Antibody Fv variants against a bacterial phenylacetic acid degradation-like protein

The site on this bacterial phenylacetic acid degradation-like protein posed a problem of mixed chemistry. Its helices and loops placed acidic, basic and hydrophobic side chains close together, so a binder had to accommodate both charges while covering the nonpolar surface beside them.

Target sequence: MAAIWTRPISCEILHQLHEGTAVRQLGIEFTEVGDDFIAARVPVDARTKQPYGLLHGGVSVVLAETLGSCGAAFTCPDGHRAVGLDINANHLKGATQGWVTGVTRPVHIGRSTQVWHIDLRNEAGELTCVSRITMSVLAPR

Starting Fv: VH: QVQLVQSGAEVKKPGASVKVSCKASGYNARYLSFHWVRQAPGQGLEYMGWILFVLDKTNYAQKFQGRVTMTRDTSISTVYMEVRRLRSDDTAVYYCATRQGALKVWGQGTLVTVSS VL: DIVMTQSPSSLSASVGDRVTITCRASQNIYNYLHWYQHEPGKAPKLLIYAASNLQGGVTSRFSGSGSGTDFTLTISTLQPEDFATYYCLQNYTNPYTFGGGTKVDIK

Structure prediction before any mutation:
């Protein structure tokens, strides 16, 4: 049983949720769901590189947004929705091959807002990006 | 492991609706997505769409948009697939399946016959 | 929608033959291609997932290969129980789509 999750969550659930989306088309894979975190990775290849052969900074933000949004969606009350309000990211190191793995953890799980932190790391464990997303929690219509 | 049991065969007239059930056992349905596939006599397999149980989120193939509705009942680990305004070419065996990477576990199928 | 073109639509073969079935996607689907066996009166059975991985419990006479747009299912030595219809399925994007099927009949 997950410590912070308000409903069942697994990598398979998250994969199905993202069927037919940019997340699937970019090759993003969810790798682990822990008691208070979600991990996912994005391949560094022709789909995800910017013109100079590095993982596109915007793709790093897609990974971070996806992770934080999933964290919020599975910690908000039943019937509520979580939508992104603001995201920031600092790009610290480029990646040219392999996978970049992101891990999100909650900073604040409030009734109307949530804040999630995301660290992205290359296969050597070096930070490539740090991000924070603010999520708005919307009541059922 | 997970098993999927579907409701029994149905005979309907054109213009009616049919609602086929798919119940998961041996596993918590809240962890599953349910996919619907049909096969008309003499035809190949045709994908219809899916429902993600935990979030009640659906996606329908364009051909079925507007005529097909998928719903769930959390209390009995069951999903439903309804086809409205039935036509004779909706006669088919309807299957539900769960995804684990690929569509792995399948129900036994439900024959729906539409005839006047 | 991604069109999956499967060939041949049918074939006749003898027990012991090597059988090859192909599936071509209308766009790159990477390795999101799966193979199924379907016998009348039964549910489809997963044989190969993600282009080349043999599903547990499936005889090693079945193998899959390919990536991108061109994929192949091979039955190394056809057995009497292999007479069925075979389908490819892509699940790279919605809606998932099946190939038209390949019926394998005994010669």
């Amino acid at each position: 049983m997950a410590a912070i999750w308000t409903r069942p969550i697994s990598c398979e659930i998250l994969h199905q949720l993202h069927e037919g989306t940019a997340v699937r088309q970019l090759g993003i894979e969810f790798t682990e769901v822990g008691d208070d975190f979600i991990a996912a990775r994005v391949p560094v290849d022709a789909r995800t590189k910017q013109p100079y052969g590095l993982l596109h900074g915007g793709v790093s933000v897609v990974l971070a947004e996806t992770l934080g949004s999933c964290g919020a969606a599975f910690t908000c009350p039943d019937g509520h929705r979580a939508v992104g309000l603001d995201i920031n990211a600092n790009h610290l190191k480029g990646a040219t091959q392999g996978w970049v793995t992101g891990v999100t953890r909650p900073v604040h799980i409030g009734r109307s807002t949530q804040v999630w932190h995301i660290d992205l790391r290359n296969e050597a464990g070096e930070l490539t990006c740090v991000s924070r997303i603010t999520m708005s929690v919307l009541a059922p219509r | 492991q997970v098993q999927l049991v579907q409701s029994g065969a149905e005979v309907k007239k054109p213009g009616a609706s049919v609602k086929v059930s798919c119940k998961a056992s041996g596993y918590n349905a809240r962890y599953l997505s349910f996919h619907w596939v049909r096969q008309a006599p003499g035809q190949g397999l045709e994908y219809m769409g899916w429902i993600l149980f935990v979030l009640d989120k659906t996606n329908y193939a364009q051909k079925f948009q507007g005529r097909v509705t998928m719903t769930r009942d959390t209390s009995i680990s069951t999903v439903y697939m309804e086809v409205r305004r039935l036509r004779s070419d909706d006669t088919a065996v309807y299957y539900c399946a769960t995804r684990q990477g690929a569509l792995k576990v399948w129900g036994q199928g439900t024959l729906v016959t539409v005839s006047s | 929608d991604i069109v999956m073109t499967q060939s041949p639509s049918s074939l006749s073969a003898s027990v012991g033959d090597r059988v090859t079935i192909t599936c071509r996607a209308s766009q790159n689907i990477y390795n999101y291609l799966h193979w199924y066996q379907h016998e009348p009166g039964k549910a489809p059975k997963l044989l190969i997932y993600a282009a080349s991985n043999l599903q547990g419990g499936v005889t090693s006479r079945f193998s899959g290969s390919g990536s991108g747009t061109d994929f192949t299912l091979t039955i190394s030595t056809l057995q009497p129980e292999d007479f069925a219809t075979y389908y490819c399925l892509q699940n790279y994007t919605n809606p998932y789509t099946f190939g038209g099927g390949t019926k394998v009949d005994i010669k």

Structures and changes in binding both came from computer prediction, with nothing measured at the bench. Numbering is sequential along each chain rather than by an antibody scheme; binder residues carry VH or VL, and unprefixed residues are the target's. Each mutant was made from and compared with the reference, the best design so far, initially the starting Fv.

1. Swapping R to E at VH position 99 gave a poorer predicted binder. This CDR-H3 arginine had formed salt bridges with E12 and E19, despite lying near R24. The mutant could not be placed reliably, but an acid facing two acids would plausibly be repelled.

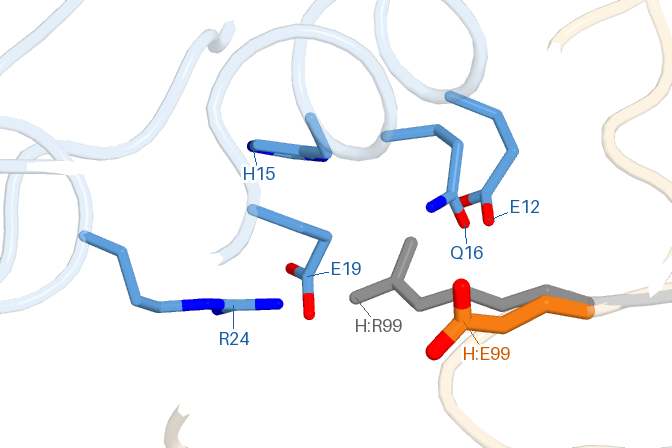
R to E at VH position 99, overlaid on the earlier pose near E12, E19 and R24, with the old side chain gray, the new one orange and target residues blue. Each close-up shows one of several predicted models, with close polar atoms joined by dashes; only those that persist from model to model count as bonds in the text.

2. A mutant combining W to Y at VH position 50, V to D at VH 54, Y to T at VL 30 and Y to R at VL 96 underperformed in silico. In the reference, VH W50 lay against Q16, VH V54 against R7 and I13, and VL Y30 against R47, while VL Y96 hydrogen-bonded to E19. No dependable pose emerged, and no single swap could be blamed.

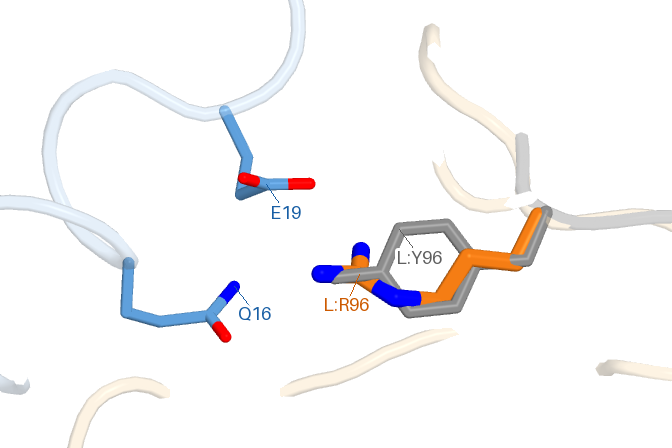
Y to R at VL position 96, overlaid on the earlier pose beside Q16 and E19.

3. With Y to E at VL position 30, the Fv was less likely to bind, by the model. The tyrosine had rested against R47. Glutamate might have paired with that arginine, but the mutant's placement was uncertain, suggesting that the ring's broad surface mattered more than an opposite charge.

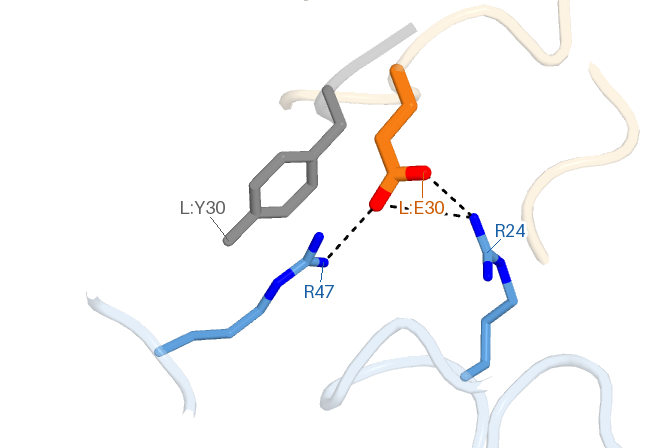
Y to E at VL position 30, with R24 and R47.

4. Together, K to R at VH position 57, G to V at VH 101, Y to F at VL 32 and Y to L at VL 96 were predicted to diminish binding. The original residues had contacted L17, E12, R24 and E19, respectively. Leucine could not keep the hydrogen bond from VL Y96 to E19, one possible cause, but there was no trustworthy pose to check.

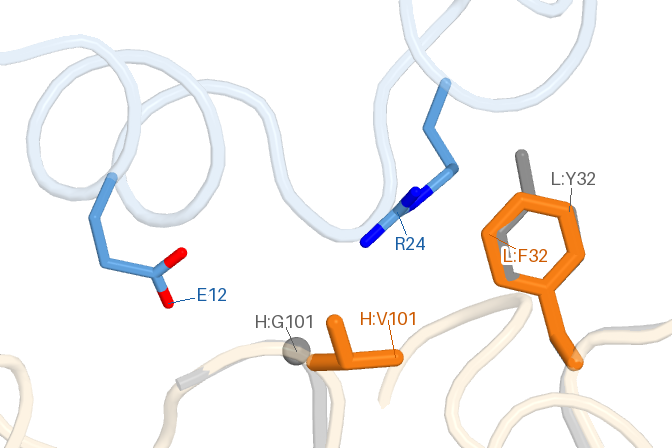
Y to F at VL position 32 and G to V at VH 101, overlaid on the earlier pose near R24 and E12.

5. The Y to L swap at VL position 92 was predicted to destabilize the complex. The tyrosine had leaned on Q25 and hydrogen-bonded to its backbone. Leucine offered neither ring nor hydroxyl, and the uncertain pose left open which loss mattered.

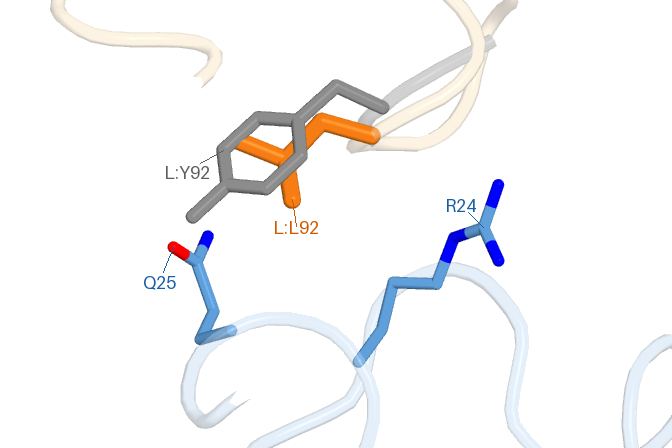
Y to L at VL position 92, beside R24 and Q25.

6. Changing N to S at VL position 94 produced a far better predicted binder, which became the reference. Asparagine had bonded to the E19 backbone and touched G20, whereas serine hydrogen-bonded to the E19 side chain. A small hydroxyl donor probably suited the carboxylate well. Elsewhere, VH Y31 lost contact with I13.

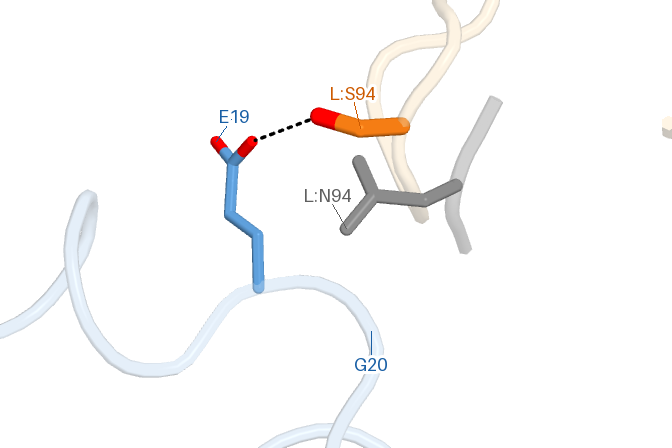
N to S at VL position 94, with E19 and G20.

7. The mutant with Y to K at VH position 31, V to G at VH 54 and Y to F at VL 92 greatly outperformed the reference in silico, and all three swaps were carried forward. VH K31 gave up P8 and I9 but bonded to S10 through its backbone. VH G54 only grazed P8, while neighboring VH L55 took over the valine's contacts with R7 and I13, perhaps because glycine made room. VL F92 kept its backbone bond to R24 and lay against both R24 and Q25, so the hydroxyl seemed dispensable. E12 gained a hydrogen bond from VH S33 and lost one from VH G101. The swaps' separate contributions remained unknown.

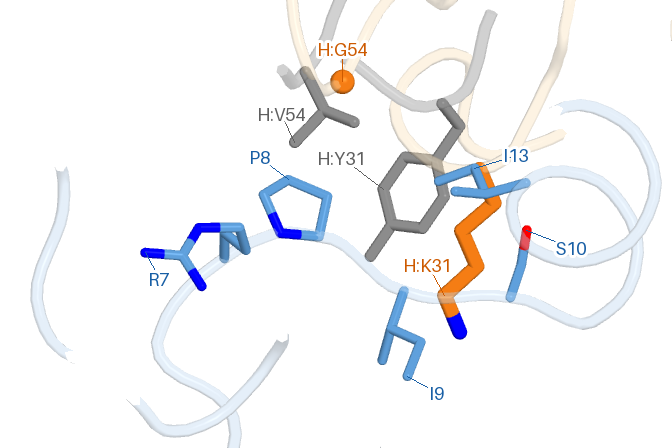
Y to K at VH position 31 and V to G at VH 54, near R7, P8, S10 and I13.

8. Combining S to N at VH position 33, L to V at VH 55, R to K at VH 99 and Y to Q at VL 32 was predicted to diminish binding sharply. VH N33 bonded to E12 and VL Q32 to R24, but the shorter VH V55 lost most of the packing against R7, I13 and F74, and VH K99 made neither of arginine's salt bridges. VH L52 also left I13. These losses apparently outweighed the new hydrogen bonds.

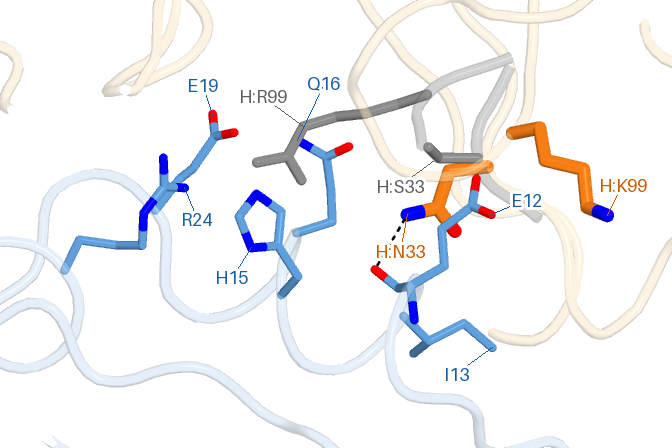
R to K at VH position 99 and S to N at VH 33, near E12, Q16 and E19.

9. Predicted binding was essentially unchanged by R to T at VH position 30, and the swap was not kept. Both residues rested against P8, a contact that seemed to need neither length nor charge.

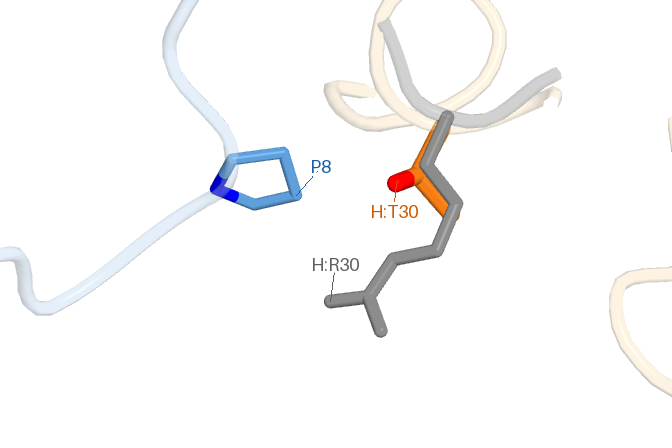
R to T at VH position 30, beside P8.

10. The T to A swap at VL position 93 was about neutral in silico, so the reference stood. Threonine had only brushed E19 and G20, and alanine was similarly peripheral to E19 and R24.

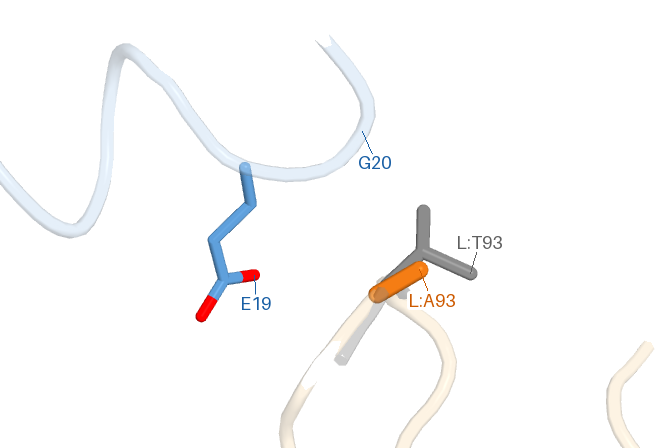
T to A at VL position 93, with E19 and G20.

11. An R to H swap at VH position 99 made a poorer predicted binder. Histidine hydrogen-bonded to E12 and touched H15, but both salt bridges disappeared, as did the bonds from VH S33 and VH H35 to Q16. A shorter, mostly neutral side chain probably served this acidic patch less well.

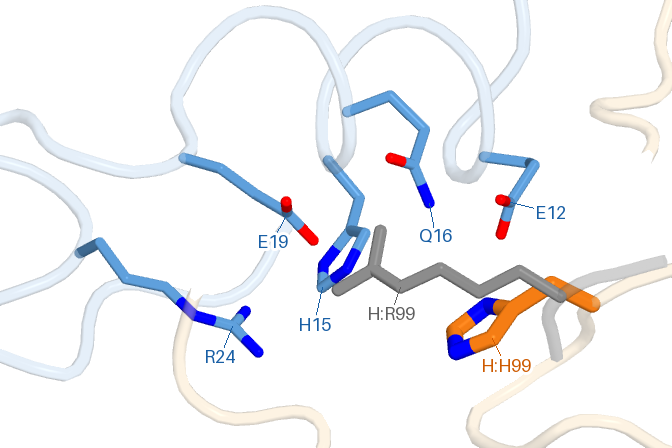
R to H at VH position 99, near E12, H15, Q16 and E19.

12. With K to Y at VH position 31, G to V at VH 54, Y to S at VL 32 and S to F at VL 94, the Fv was far less likely to bind, by the model. VH Y31 returned to P8 and I9 without the S10 bond. VH V54 reclaimed I13 while VH L55 lost R7 and I13, consistent with competition for space. VL S32 traded packing for a hydrogen bond to R24, and VL F94 lost the bond to E19. Any of these could have contributed.

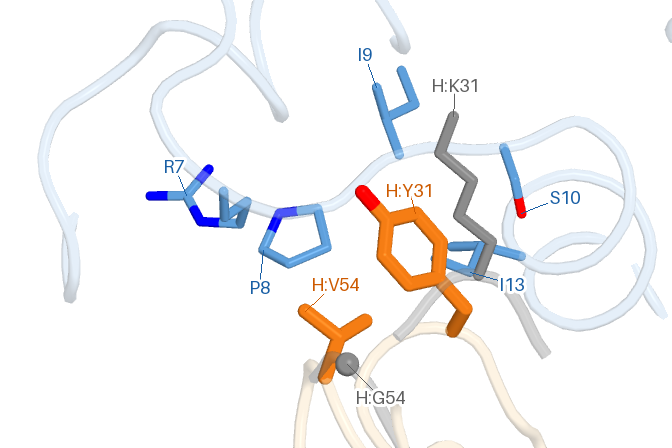
K to Y at VH position 31 and G to V at VH 54, near R7, P8, I9 and I13.

13. Jointly, Y to N at VL position 30, F to D at VL 92 and Y to E at VL 96 were predicted to destabilize the complex severely. VL N30 and VL D92 both bonded to Q25, but the ring covering R24 and Q25 was gone. VL E96 replaced hydrogen bonds to Q16 and E19 with a negative charge beside E19, a likely penalty that was not isolated here.

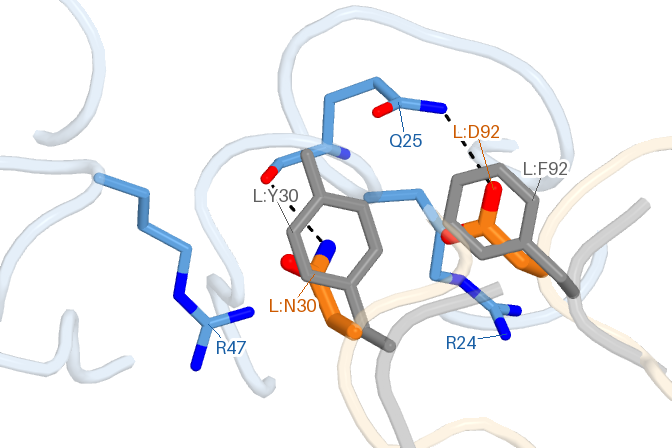
F to D at VL position 92 and Y to N at VL 30, with R24, Q25 and R47.

14. Swapping K to Y at VH position 31, Q to K at VH 100, N to D at VL 91 and T to N at VL 93 was predicted to boost binding, and this mutant became the reference. VH Y31 now covered P8, I9 and S10 while keeping the backbone bond to S10. VL N93 reached the G20 backbone, and VL S94 added a backbone bond to E19. VH K100 stayed marginal to E12, and VL D91 lost a backbone bond to R24. VH R99 gained a hydrogen bond to H15, shedding both its E19 salt bridge and its proximity to R24. The added packing and bonds may explain the gain, though no swap was tested alone.

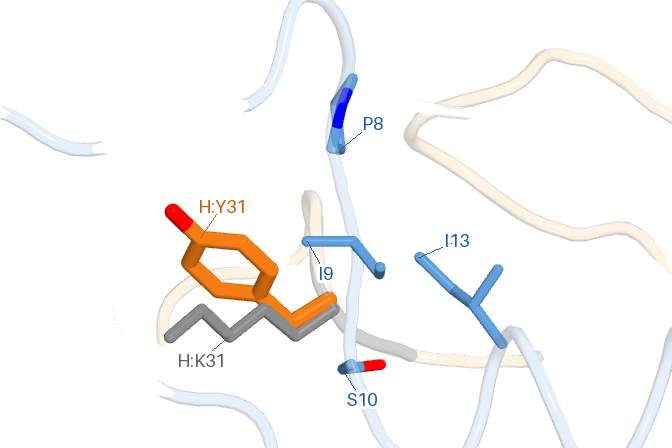
K to Y at VH position 31, near P8, I9, S10 and I13.

15. The Y to D swap at VL position 96 yielded a far poorer predicted binder. Tyrosine had hydrogen-bonded to Q16 and E19 and lain against the latter. No convincing pose was found; aspartate presumably lacked the reach and was repelled by E19.

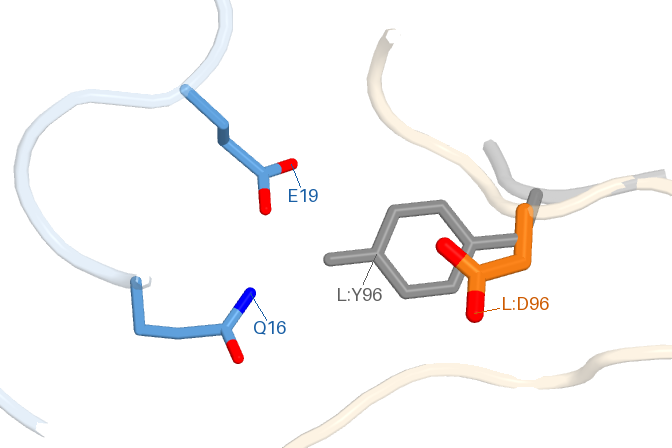
Y to D at VL position 96, overlaid on the earlier pose beside Q16 and E19.

16. A mutant bearing Y to R at VH position 31, W to R at VH 50 and F to W at VL 92 underperformed in silico. VH R31 kept the S10 bond but lost the packing along P8, I9 and S10. VH R50 bonded to Q16 instead of covering it and formed a salt bridge with E19. VL W92 matched phenylalanine's contacts, while VL Y32 left R24 and VH L52 left I13. The new polar contacts apparently did not repay the lost packing.

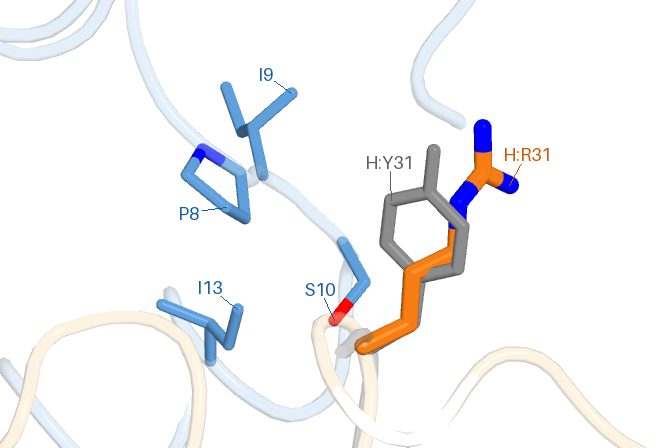
Y to R at VH position 31, near P8, I9, S10 and I13.

Mutant 14 was the best overall, a far better predicted binder than the start, with a confidently modelled interface. It carried V to G at VH position 54, Q to K at VH 100, N to D at VL 91, Y to F at VL 92, T to N at VL 93 and N to S at VL 94.

Final Fv: VH: QVQLVQSGAEVKKPGASVKVSCKASGYNARYLSFHWVRQAPGQGLEYMGWILFGLDKTNYAQKFQGRVTMTRDTSISTVYMEVRRLRSDDTAVYYCATRKGALKVWGQGTLVTVSS VL: DIVMTQSPSSLSASVGDRVTITCRASQNIYNYLHWYQHEPGKAPKLLIYAASNLQGGVTSRFSGSGSGTDFTLTISTLQPEDFATYYCLQDFNSPYTFGGGTKVDIK

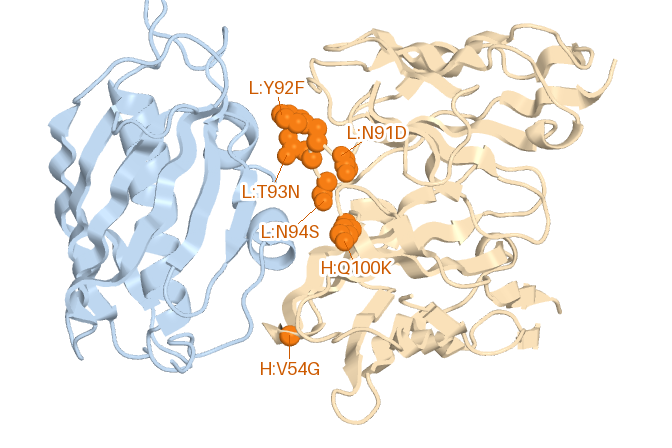
The whole final complex, with the target pale blue, the binder pale orange and side chains that differ from the start as orange spheres.

For this target, the predictions favored hydrogen-bond donors facing the acids: arginine at VH 99 for E12, serine at VL 94 for E19, and tyrosine at VL 96 for E19 and nearby Q16. Around them they favored rings, with tyrosine at VL 30 against R47 and, on evidence from combined swaps, VH Y31 along P8 to S10, VH W50 over Q16, and VL Y32 and VL F92 against R24. Combined swaps also supported leucine at VH 55 over the hydrophobic patch around I13, glycine beside it at VH 54, and asparagine at VL 93. VH 30 tolerated a smaller, neutral residue. The predictions argued against acids at VH 99, VL 96 or VL 30, shorter substitutes for VH R99, and trading aromatic packing for extra polar contacts.